Guess the Effect: Substitutions in a Minibinder for a DUF3253 Domain-Containing Protein

The target is a DUF3253 domain-containing protein from Roseovarius sp., and the binder is a minibinder of 87 residues.

Target sequence: MARYLWAMSVTRERIAEEVVRLCEARGPGKTVCPSEVARALEAGEAAWRALMPEVREVAVALAREGRIAVYRKGRVVSDPEAGGPIRLGLPRG

Starting binder, the first parent sequence: QISKKEALEILDRLEDIVKKVFKKGSKEQKKYLKKIEKVRKKVEKAKNVDKYKDDLLDLLDVIGEPPSDKQSKEIDDFTDDSLDAVR

Predicted complex (target, then binder):
Amino acid sequence: MARYLWAMSVTRERIAEEVVRLCEARGPGKTVCPSEVARALEAGEAAWRALMPEVREVAVALAREGRIAVYRKGRVVSDPEAGGPIRLGLPRG
Amino acid sequence: QISKKEALEILDRLEDIVKKVFKKGSKEQKKYLKKIEKVRKKVEKAKNVDKYKDDLLDLLDVIGEPPSDKQSKEIDDFTDDSLDAVR
């Protein structure tokens, strides 16, 4: 029980770390798909797809903090609607 | 500004990527191929391809959604390069 609750907290922190790592590894002016974050953390398709809403939520939070940027149609977006396609990358400028 | 030739080249590459990264005959593969074909027909008939710039941008964003396990750096590079060209 305690490990389950602790793992949930670590999972969000793990997602944030992986988002930043992948964006940094990708480099300036480049982007990644949020599914790459989920697939780095979960091996099975059902498992990483189930993680996608949390990946998006964490990515948006990181973008609000200025740690990364969320892109849609090649443009930075500050408040993307849920469910639409996005890409993640380093902030520009 | 994107030329008709450049738009059609992007659509050709998108078609090839979709065939590689999604299971042959899958719902996802069929969905994306159908959308690519619809935009291709619009571009082929267009006097001004800039009218369909947003359609191209939507397709490039769609390829960026959770793709098959075979997604690679090459697809990310193509997507970023194509977004830069169309934008």
């Amino acid at each position: 029980m305690a490990r389950y609750l602790w793992a949930m907290s670590v999972t969000r922190e793990r997602i944030a770390e992986e988002v930043v790592r992948l964006c940094e590894a990708r480099g300036p002016g480049k982007t990644v798909c949020p599914s790459e974050v989920a697939r780095a953390l979960e091996a099975g398709e059902a498992a990483w797809r189930a993680l996608m809403p949390e990946v998006r939520e964490v990515a948006v939070a990181l973008a609000r903090e200025g740690r990364i940027a969320v892109y849609r149609k090649g443009r930075v977006v500050s408040d993307p609607e849920a469910g639409g396609p996005i890409r993640l990358g380093l902030p520009r400028g | 500004q994107i030329s008709k030739k450049e738009a059609l080249e992007i659509l050709d590459r998108l078609e090839d990527i979709v065939k590689k990264v999604f299971k042959k005959g899958s719902k996802e593969q069929k969905k994306y191929l159908k959308k690519i074909e619809k935009v291709r027909k619009k571009v082929e008939k267009a006097k001004n391809v800039d009218k369909y710039k947003d359609d191209l941008l939507d397709l490039l964003d769609v390829i960026g959604e959770p793709p098959s396990d075979k997604q690679s750096k090459e697809i990310d590079d193509f997507t970023d390069d194509s977004l830069d060209a169309v934008r």

Every structure here is modelled, and every verdict on binding comes from a computed score of the interface, not from a measurement.

Q: The first mutant carries D to Y at position 76 and D to E at position 80, both in the binder's helix 4. D76 forms a salt bridge with the target's R87 but sits near its like-charged E36; D80 forms a salt bridge with target R26 and hydrogen-bonds to target T31. Were the binder to carry both substitutions, how would it fare relative to the parent sequence?

A: Likely worse, by prediction. Neither new side chain is placed reliably. Y76 has no charge to offer R87, and E80 keeps its charge on a longer arm, which may not suit a site that held D80 closely. The parent sequence stays as it was.

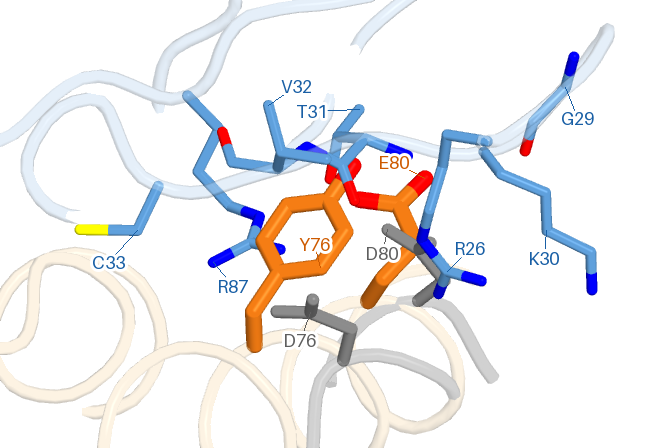
Close-up of D to Y at 76 and D to E at 80, laid onto the earlier pose, with the old side chains gray, the new ones orange and target residues including R26, T31 and R87 blue. These views use one predicted model apiece and draw its polar contacts as dashes; the text goes by what most predictions agree on, which may be fewer bonds.

Q: This mutant has one substitution, T to V at position 79 in helix 4, where T79 packs against the target's R87. Could it cost the binder some of its grip on the target?

A: No, the predicted grip tightens. V79 packs on the same arginine. The two side chains are similar in size, so the gain may come from swapping a polar group for a nonpolar one. V79 joins the parent sequence.

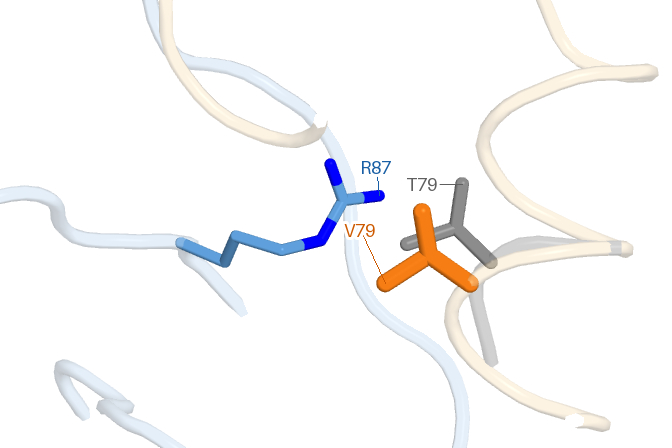
Close-up of T to V at position 79 beside target R87.

Q: Next come D to A at position 69, in the loop before helix 4, and D to E at position 77, in helix 4. The backbone of D69 hydrogen-bonds to target R39, and D77 forms a salt bridge with target R26. Classify the effect on binding as increased, decreased, or unchanged.

A: Decreased, and by a large predicted margin. A69 has no lasting contact, and E77 only grazes R26. The longer acid seems a poor stand-in for aspartate, though the pair can't be separated. Neither is kept.

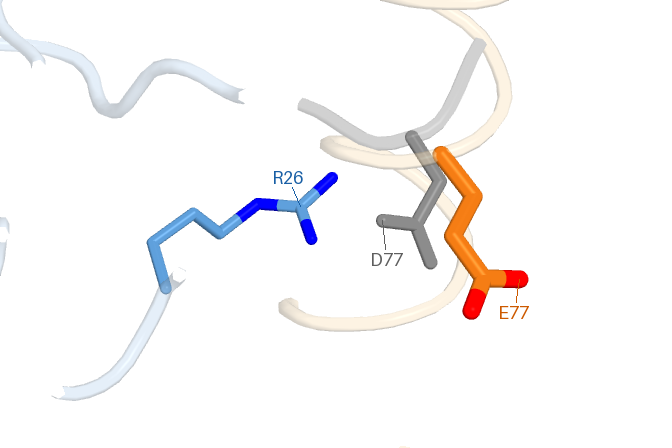
Close-up of D to E at position 77 near target R26.

Q: This mutant combines D to E at position 58, in helix 3, with S to F at position 68, in the following loop. D58 forms a salt bridge with the target's K73, and the backbone of S68 hydrogen-bonds to target R39. Were the binder to carry both, how would it fare relative to the parent sequence?

A: Likely far worse, by prediction. Neither new residue has a dependable position in the model. E58 keeps the charge, so the much bulkier F68 may be the heavier burden, but the test doesn't isolate it. Both are dropped.

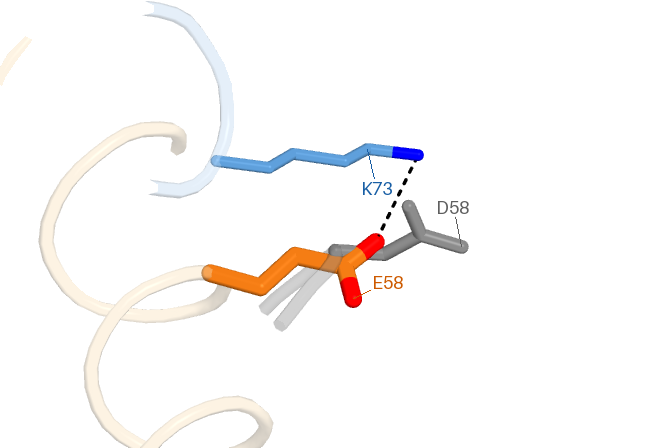
Close-up of D to E at position 58 near target K73.

Q: Now P becomes I at position 67, in the loop, and D becomes N at position 80. P67 packs on target W48, and its backbone hydrogen-bonds to target R49. D80 pairs with target R26 and hydrogen-bonds to T31. Could these substitutions cost the binder some of its grip?

A: Yes, the predicted grip loosens greatly. The model can't settle either new residue. Asparagine is close to aspartate in size but has no charge, so losing the attraction to R26 is a plausible part of the drop. The parent sequence is unchanged.

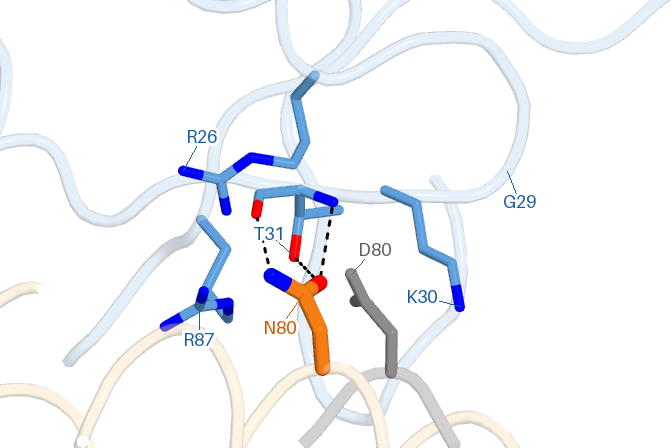
Close-up of D to N at position 80, with target R26, G29, K30, T31 and R87.

Q: Here D to S at position 77 is the only substitution, replacing the residue that forms a salt bridge with target R26. Classify its effect on binding as increased, decreased, or unchanged.

A: Decreased, with a large predicted loss. S77 has no reliable placement. Serine is small and uncharged, so it can't form that salt bridge, and with nothing else altered the loss belongs to this position. D77 stays.

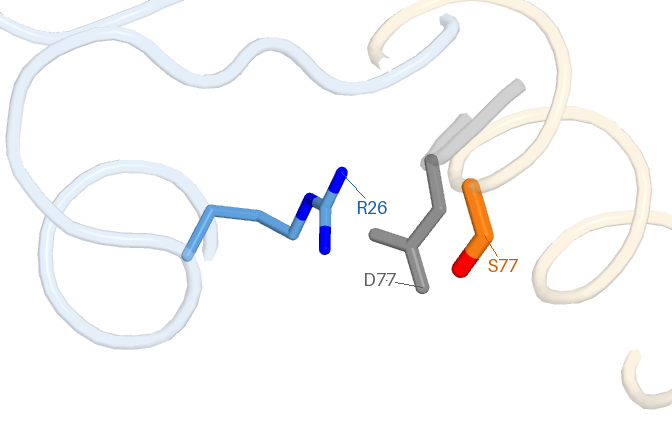
Close-up of D to S at position 77 near target R26.

Q: This mutant makes four changes: D to N at 61 and V to E at 62 in helix 3, and V to A at 79 and L to M at 83 in helix 4. D61 hydrogen-bonds to the backbone of target K73 and packs on R72, K73 and P85; V62 just reaches P85; V79 packs on R87; L83 packs on K73 and G74. Were the binder to carry all four, how would it fare relative to the parent sequence?

A: Likely far worse, by prediction. None of the four is confidently placed. The set removes a negative charge near K73 and trims the side chain facing R87, but no single change can be blamed. All are discarded.

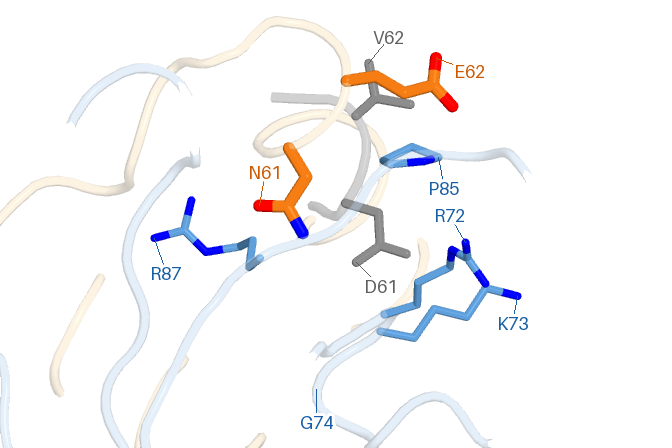
Close-up of D to N at 61 and V to E at 62, laid onto the earlier pose, with target R72, K73, G74, P85 and R87.

Q: Another foursome: K to R at 4, D to Y at 58, D to N at 76 and L to I at 83. K4 lies away from the target. D58 forms a salt bridge with target K73, D76 pairs with R87 while sitting near E36, and L83 packs on K73 and G74. Could these cost the binder some of its grip?

A: No, the predicted grip tightens. Y58 now packs on target P85, and N76 hydrogen-bonds to both E36 and R87. A neutral, polar residue may suit a spot between opposite charges, though credit can't be divided among the four. All four enter the parent sequence.

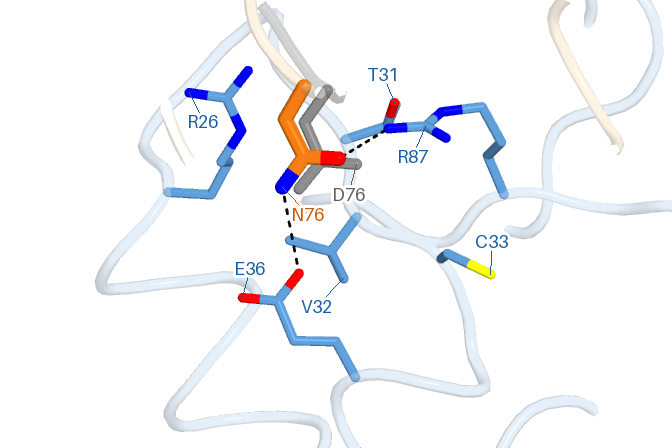
Close-up of D to N at position 76, with target R26, T31, V32, C33, E36 and R87.

Q: Two tryptophans arrive: Y to W at position 58, which packs on target P85, and N to W at position 76, which hydrogen-bonds to target E36 and R87. Classify the effect on binding as increased, decreased, or unchanged.

A: Decreased, by a large predicted margin. W58 still packs on P85. W76 packs on R26 and E36 but loses the side-chain hydrogen bonds, which may matter more, since the contact at 58 survives. Neither is kept.

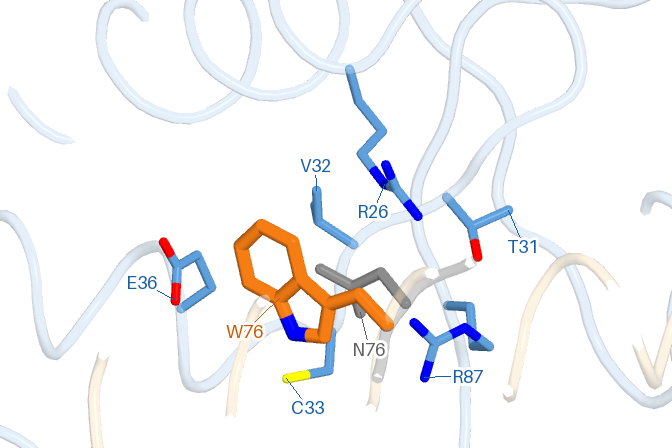
Close-up of N to W at position 76, with target R26, T31, V32, C33, E36 and R87.

Q: This mutant has Y to E at 58, N to K at 76, D to Q at 80 and R to Y at 87, in the binder's C-terminal tail. Y58 packs on target P85, N76 bonds to E36 and R87, D80 pairs with R26, and the binder's R87 hydrogen-bonds to the backbone of target G74. Were the binder to carry all four, how would it fare relative to the parent sequence?

A: Likely far worse, by prediction. No new residue has a trustworthy position. K76 brings positive charge near two target arginines, and Q80 gives up a negative one, so charge may explain part of the loss. The parent sequence stands.

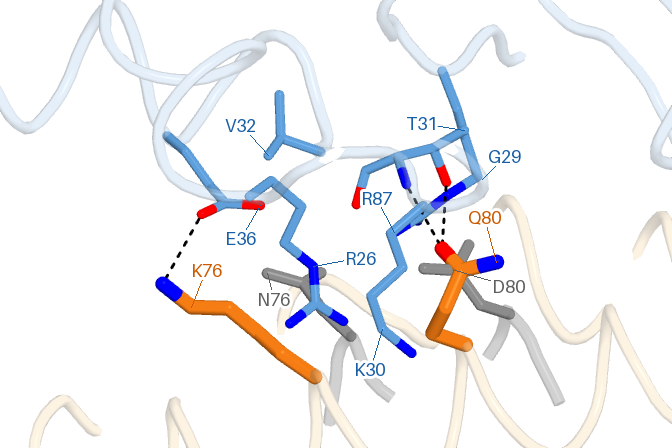
Close-up of D to Q at 80 and N to K at 76, with target R26, G29, K30, T31, V32, E36 and R87.

Q: Now D becomes W at position 80 and R becomes Y at position 87. D80 pairs with target R26, packs on K30 and T31 and hydrogen-bonds to T31; the binder's R87 contacts target G74. Could these substitutions cost the binder some of its grip?

A: Yes, the predicted grip loosens greatly, and neither aromatic residue is placed with confidence. Tryptophan is far larger than aspartate and uncharged, so it can't replace the salt bridge. Both are rejected.

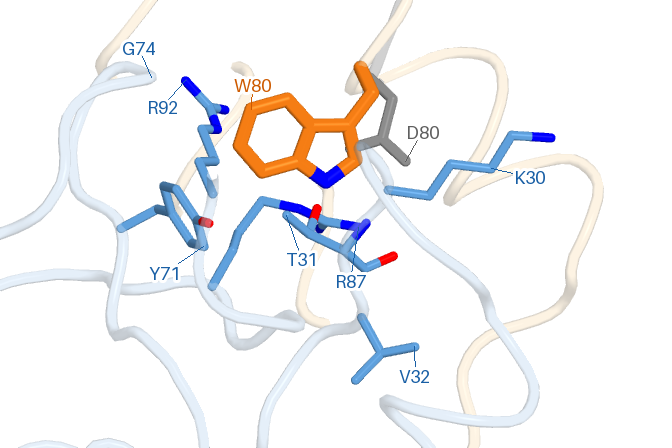
Close-up of D to W at position 80, laid onto the earlier pose, with target K30, T31, V32, Y71, G74, R87 and R92.

Q: This mutant pairs E to D at position 28, in helix 2 and clear of the target, with V to R at position 62, where V62 packs on target P85. Classify the effect on binding as increased, decreased, or unchanged.

A: Increased, by prediction. R62 still packs on P85 and its side chain adds a hydrogen bond to the backbone of target G83. That reach is a likely source of the gain, since D28 touches nothing. Both are carried forward.

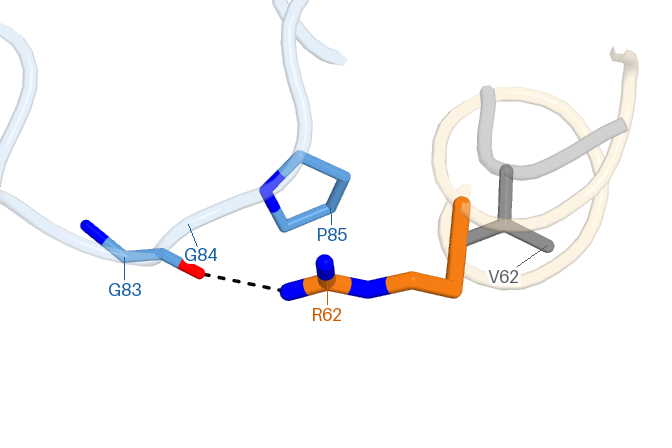
Close-up of V to R at position 62, with target G83, G84 and P85.

Q: Next are P to V at position 67, which lightly touches target R39, and S to K at position 72, at the start of helix 4, where S72 hydrogen-bonds to target E36. Were the binder to carry both, how would it fare relative to the parent sequence?

A: Likely worse, by prediction. V67 gains a backbone hydrogen bond to R39, and K72 packs on E36 in place of the serine's hydrogen bond. Neighboring loop contacts shift too, and the contacts don't settle which change does the harm. Neither is retained.

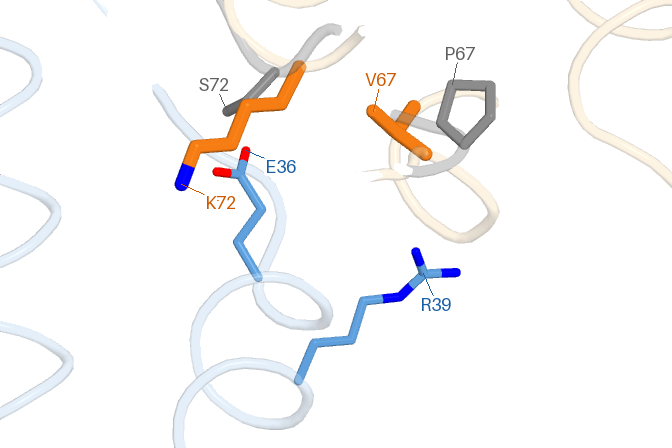
Close-up of S to K at 72 and P to V at 67, with target E36 and R39.

Q: Here R returns to V at position 62, and P becomes L at position 66 in the loop. R62 hydrogen-bonds to the backbone of target G83 and packs on P85; P66 packs on E36, and its backbone hydrogen-bonds to R39. Could these cost the binder some of its grip?

A: Yes, the predicted grip loosens. V62 keeps only the packing on P85, being too short and nonpolar to replace the arginine's bond, while L66 just brushes S35. Both losses may contribute. The parent sequence keeps R62 and P66.

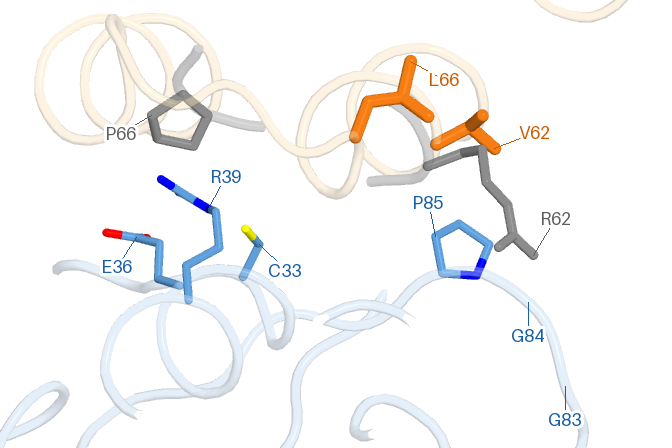
Close-up of R to V at 62 and P to L at 66, with target C33, E36, R39, G83, G84 and P85.

Q: This mutant changes K to M at position 35 and I to V at position 36, both in helix 2 and neither touching the target. Classify the effect on binding as increased, decreased, or unchanged.

A: Increased, by prediction. The new residues don't touch the target either, and the contacts offer no explanation. An effect within the binder itself is possible but unshown. Both join the parent sequence.

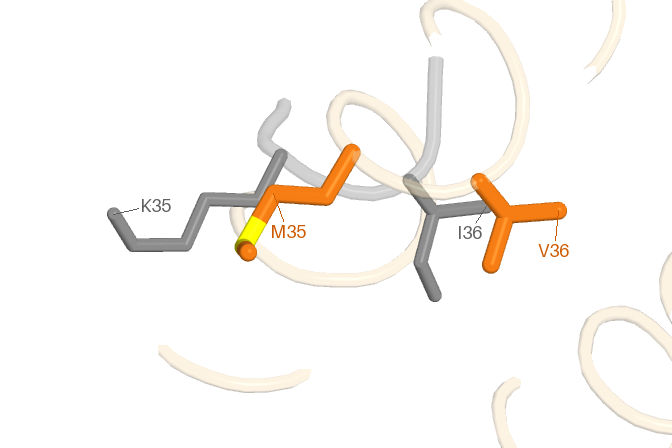
Close-up of K to M at 35 and I to V at 36, with no target residue near enough to be drawn.

Q: Now S to K at position 72 is tried by itself, where S72 makes only faint contact with target E36. Were the binder to carry it, how would it fare relative to the parent sequence?

A: Likely far worse, by prediction. K72 packs on E36, an oppositely charged neighbor, so the contacts look favorable and don't account for the loss. The serine stays.

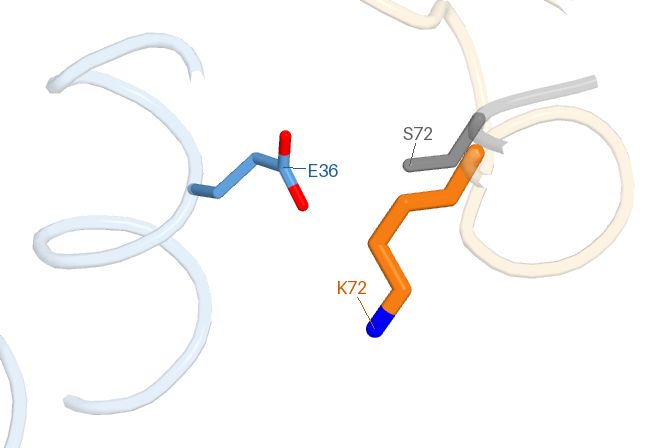
Close-up of S to K at position 72 near target E36.

Q: The single substitution here is G to N at position 64, at the end of helix 3, where the glycine's backbone hydrogen-bonds to target R87. Could it cost the binder some of its grip?

A: Yes, the predicted grip loosens greatly. N64 packs on target C33, but the backbone bond to R87 disappears. Glycine has no side chain, so the added bulk may disturb a close fit. G64 remains.

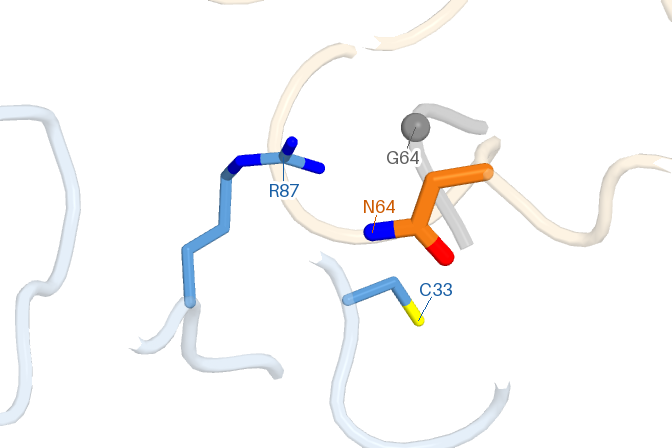
Close-up of G to N at position 64, with target C33 and R87.

Q: Four changes come together: Y to D at 58, G to L at 64, N to Y at 76 and V to L at 79. Y58 packs on target P85, G64's backbone bonds to R87, N76 bonds to E36 and R87, and V79 packs on R87. Classify the effect on binding as increased, decreased, or unchanged.

A: Decreased, by a large predicted margin, with no new residue placed reliably. Three of the four are bulkier than what they replace, so crowding is a reasonable suspicion, but no one change can be singled out. All are dropped.

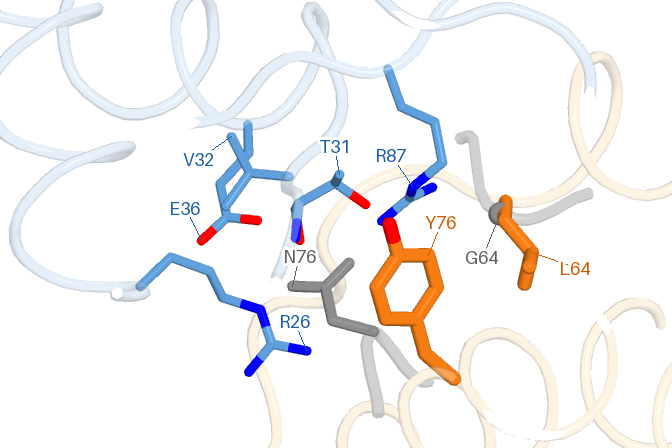
Close-up of N to Y at 76 and G to L at 64, laid onto the earlier pose, with target R26, T31, V32, E36 and R87.

Q: This mutant replaces both loop prolines, with P to L at position 66 and P to V at position 67. The backbone of P66 hydrogen-bonds to target S35 and R39, and P67 lightly touches R39, W48 and R49. Were the binder to carry both, how would it fare relative to the parent sequence?

A: Likely far worse, by prediction. Neither replacement is positioned with confidence. Proline is more rigid than leucine or valine, so a looser loop may be part of the cause. Both prolines stay.

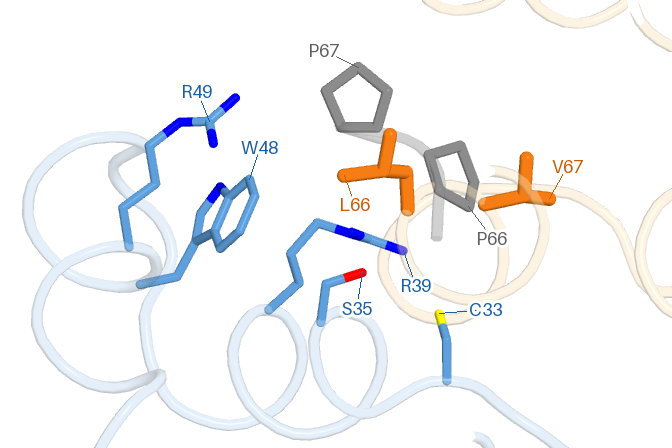
Close-up of P to L at 66 and P to V at 67, laid onto the earlier pose, with target C33, S35, R39, W48 and R49.

The best design overall is therefore the parent sequence that took on K35M and I36V, on top of T79V, K4R, D58Y, D76N, L83I, E28D and V62R. It is predicted to bind far better than the starting binder.

Final binder: QISRKEALEILDRLEDIVKKVFKKGSKDQKKYLKMVEKVRKKVEKAKNVDKYKDDLLYLLDRIGEPPSDKQSKEINDFVDDSIDAVR

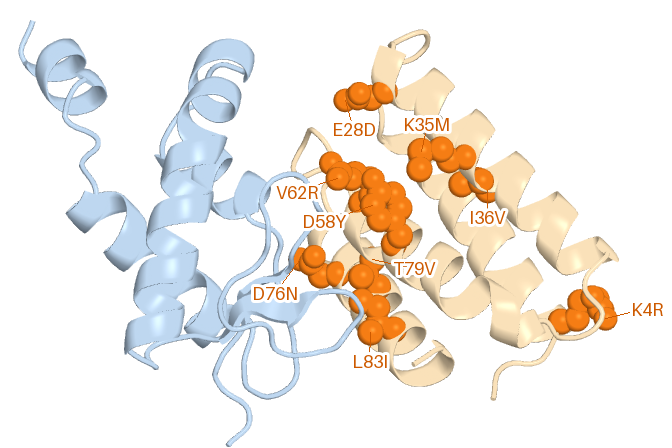
The whole final complex, with the target pale blue, the binder pale orange and the side chains that differ from the start shown as orange spheres.

What does this target want from a binder? The predictions favor acids in helix 4 facing target R26. D77 has the clearest case, since serine alone there is costly. At D80, glutamate, asparagine, glutamine and tryptophan all appear in losing mutants, though never alone. Between target E36 and R87, the predictions favor a neutral, polar N76 over lysine or a large aromatic, again from combined changes. V79 suits the surface of R87 better than threonine does.

In helix 3, the modelled interface favors Y58 against target P85 and R62 reaching the backbone of G83, both with some doubt because other edits came with them. G64 should stay bare: asparagine alone is predicted to be very costly. S72 is best left as serine, for reasons the contacts don't reveal. The loop prolines P66 and P67 also look worth keeping, though neither was replaced alone.

Above all, the predictions advise against removing negative charge opposite R26 or adding bulk at G64. Helix 2 adds a caution: residues that never touch the target can still shift the predicted result.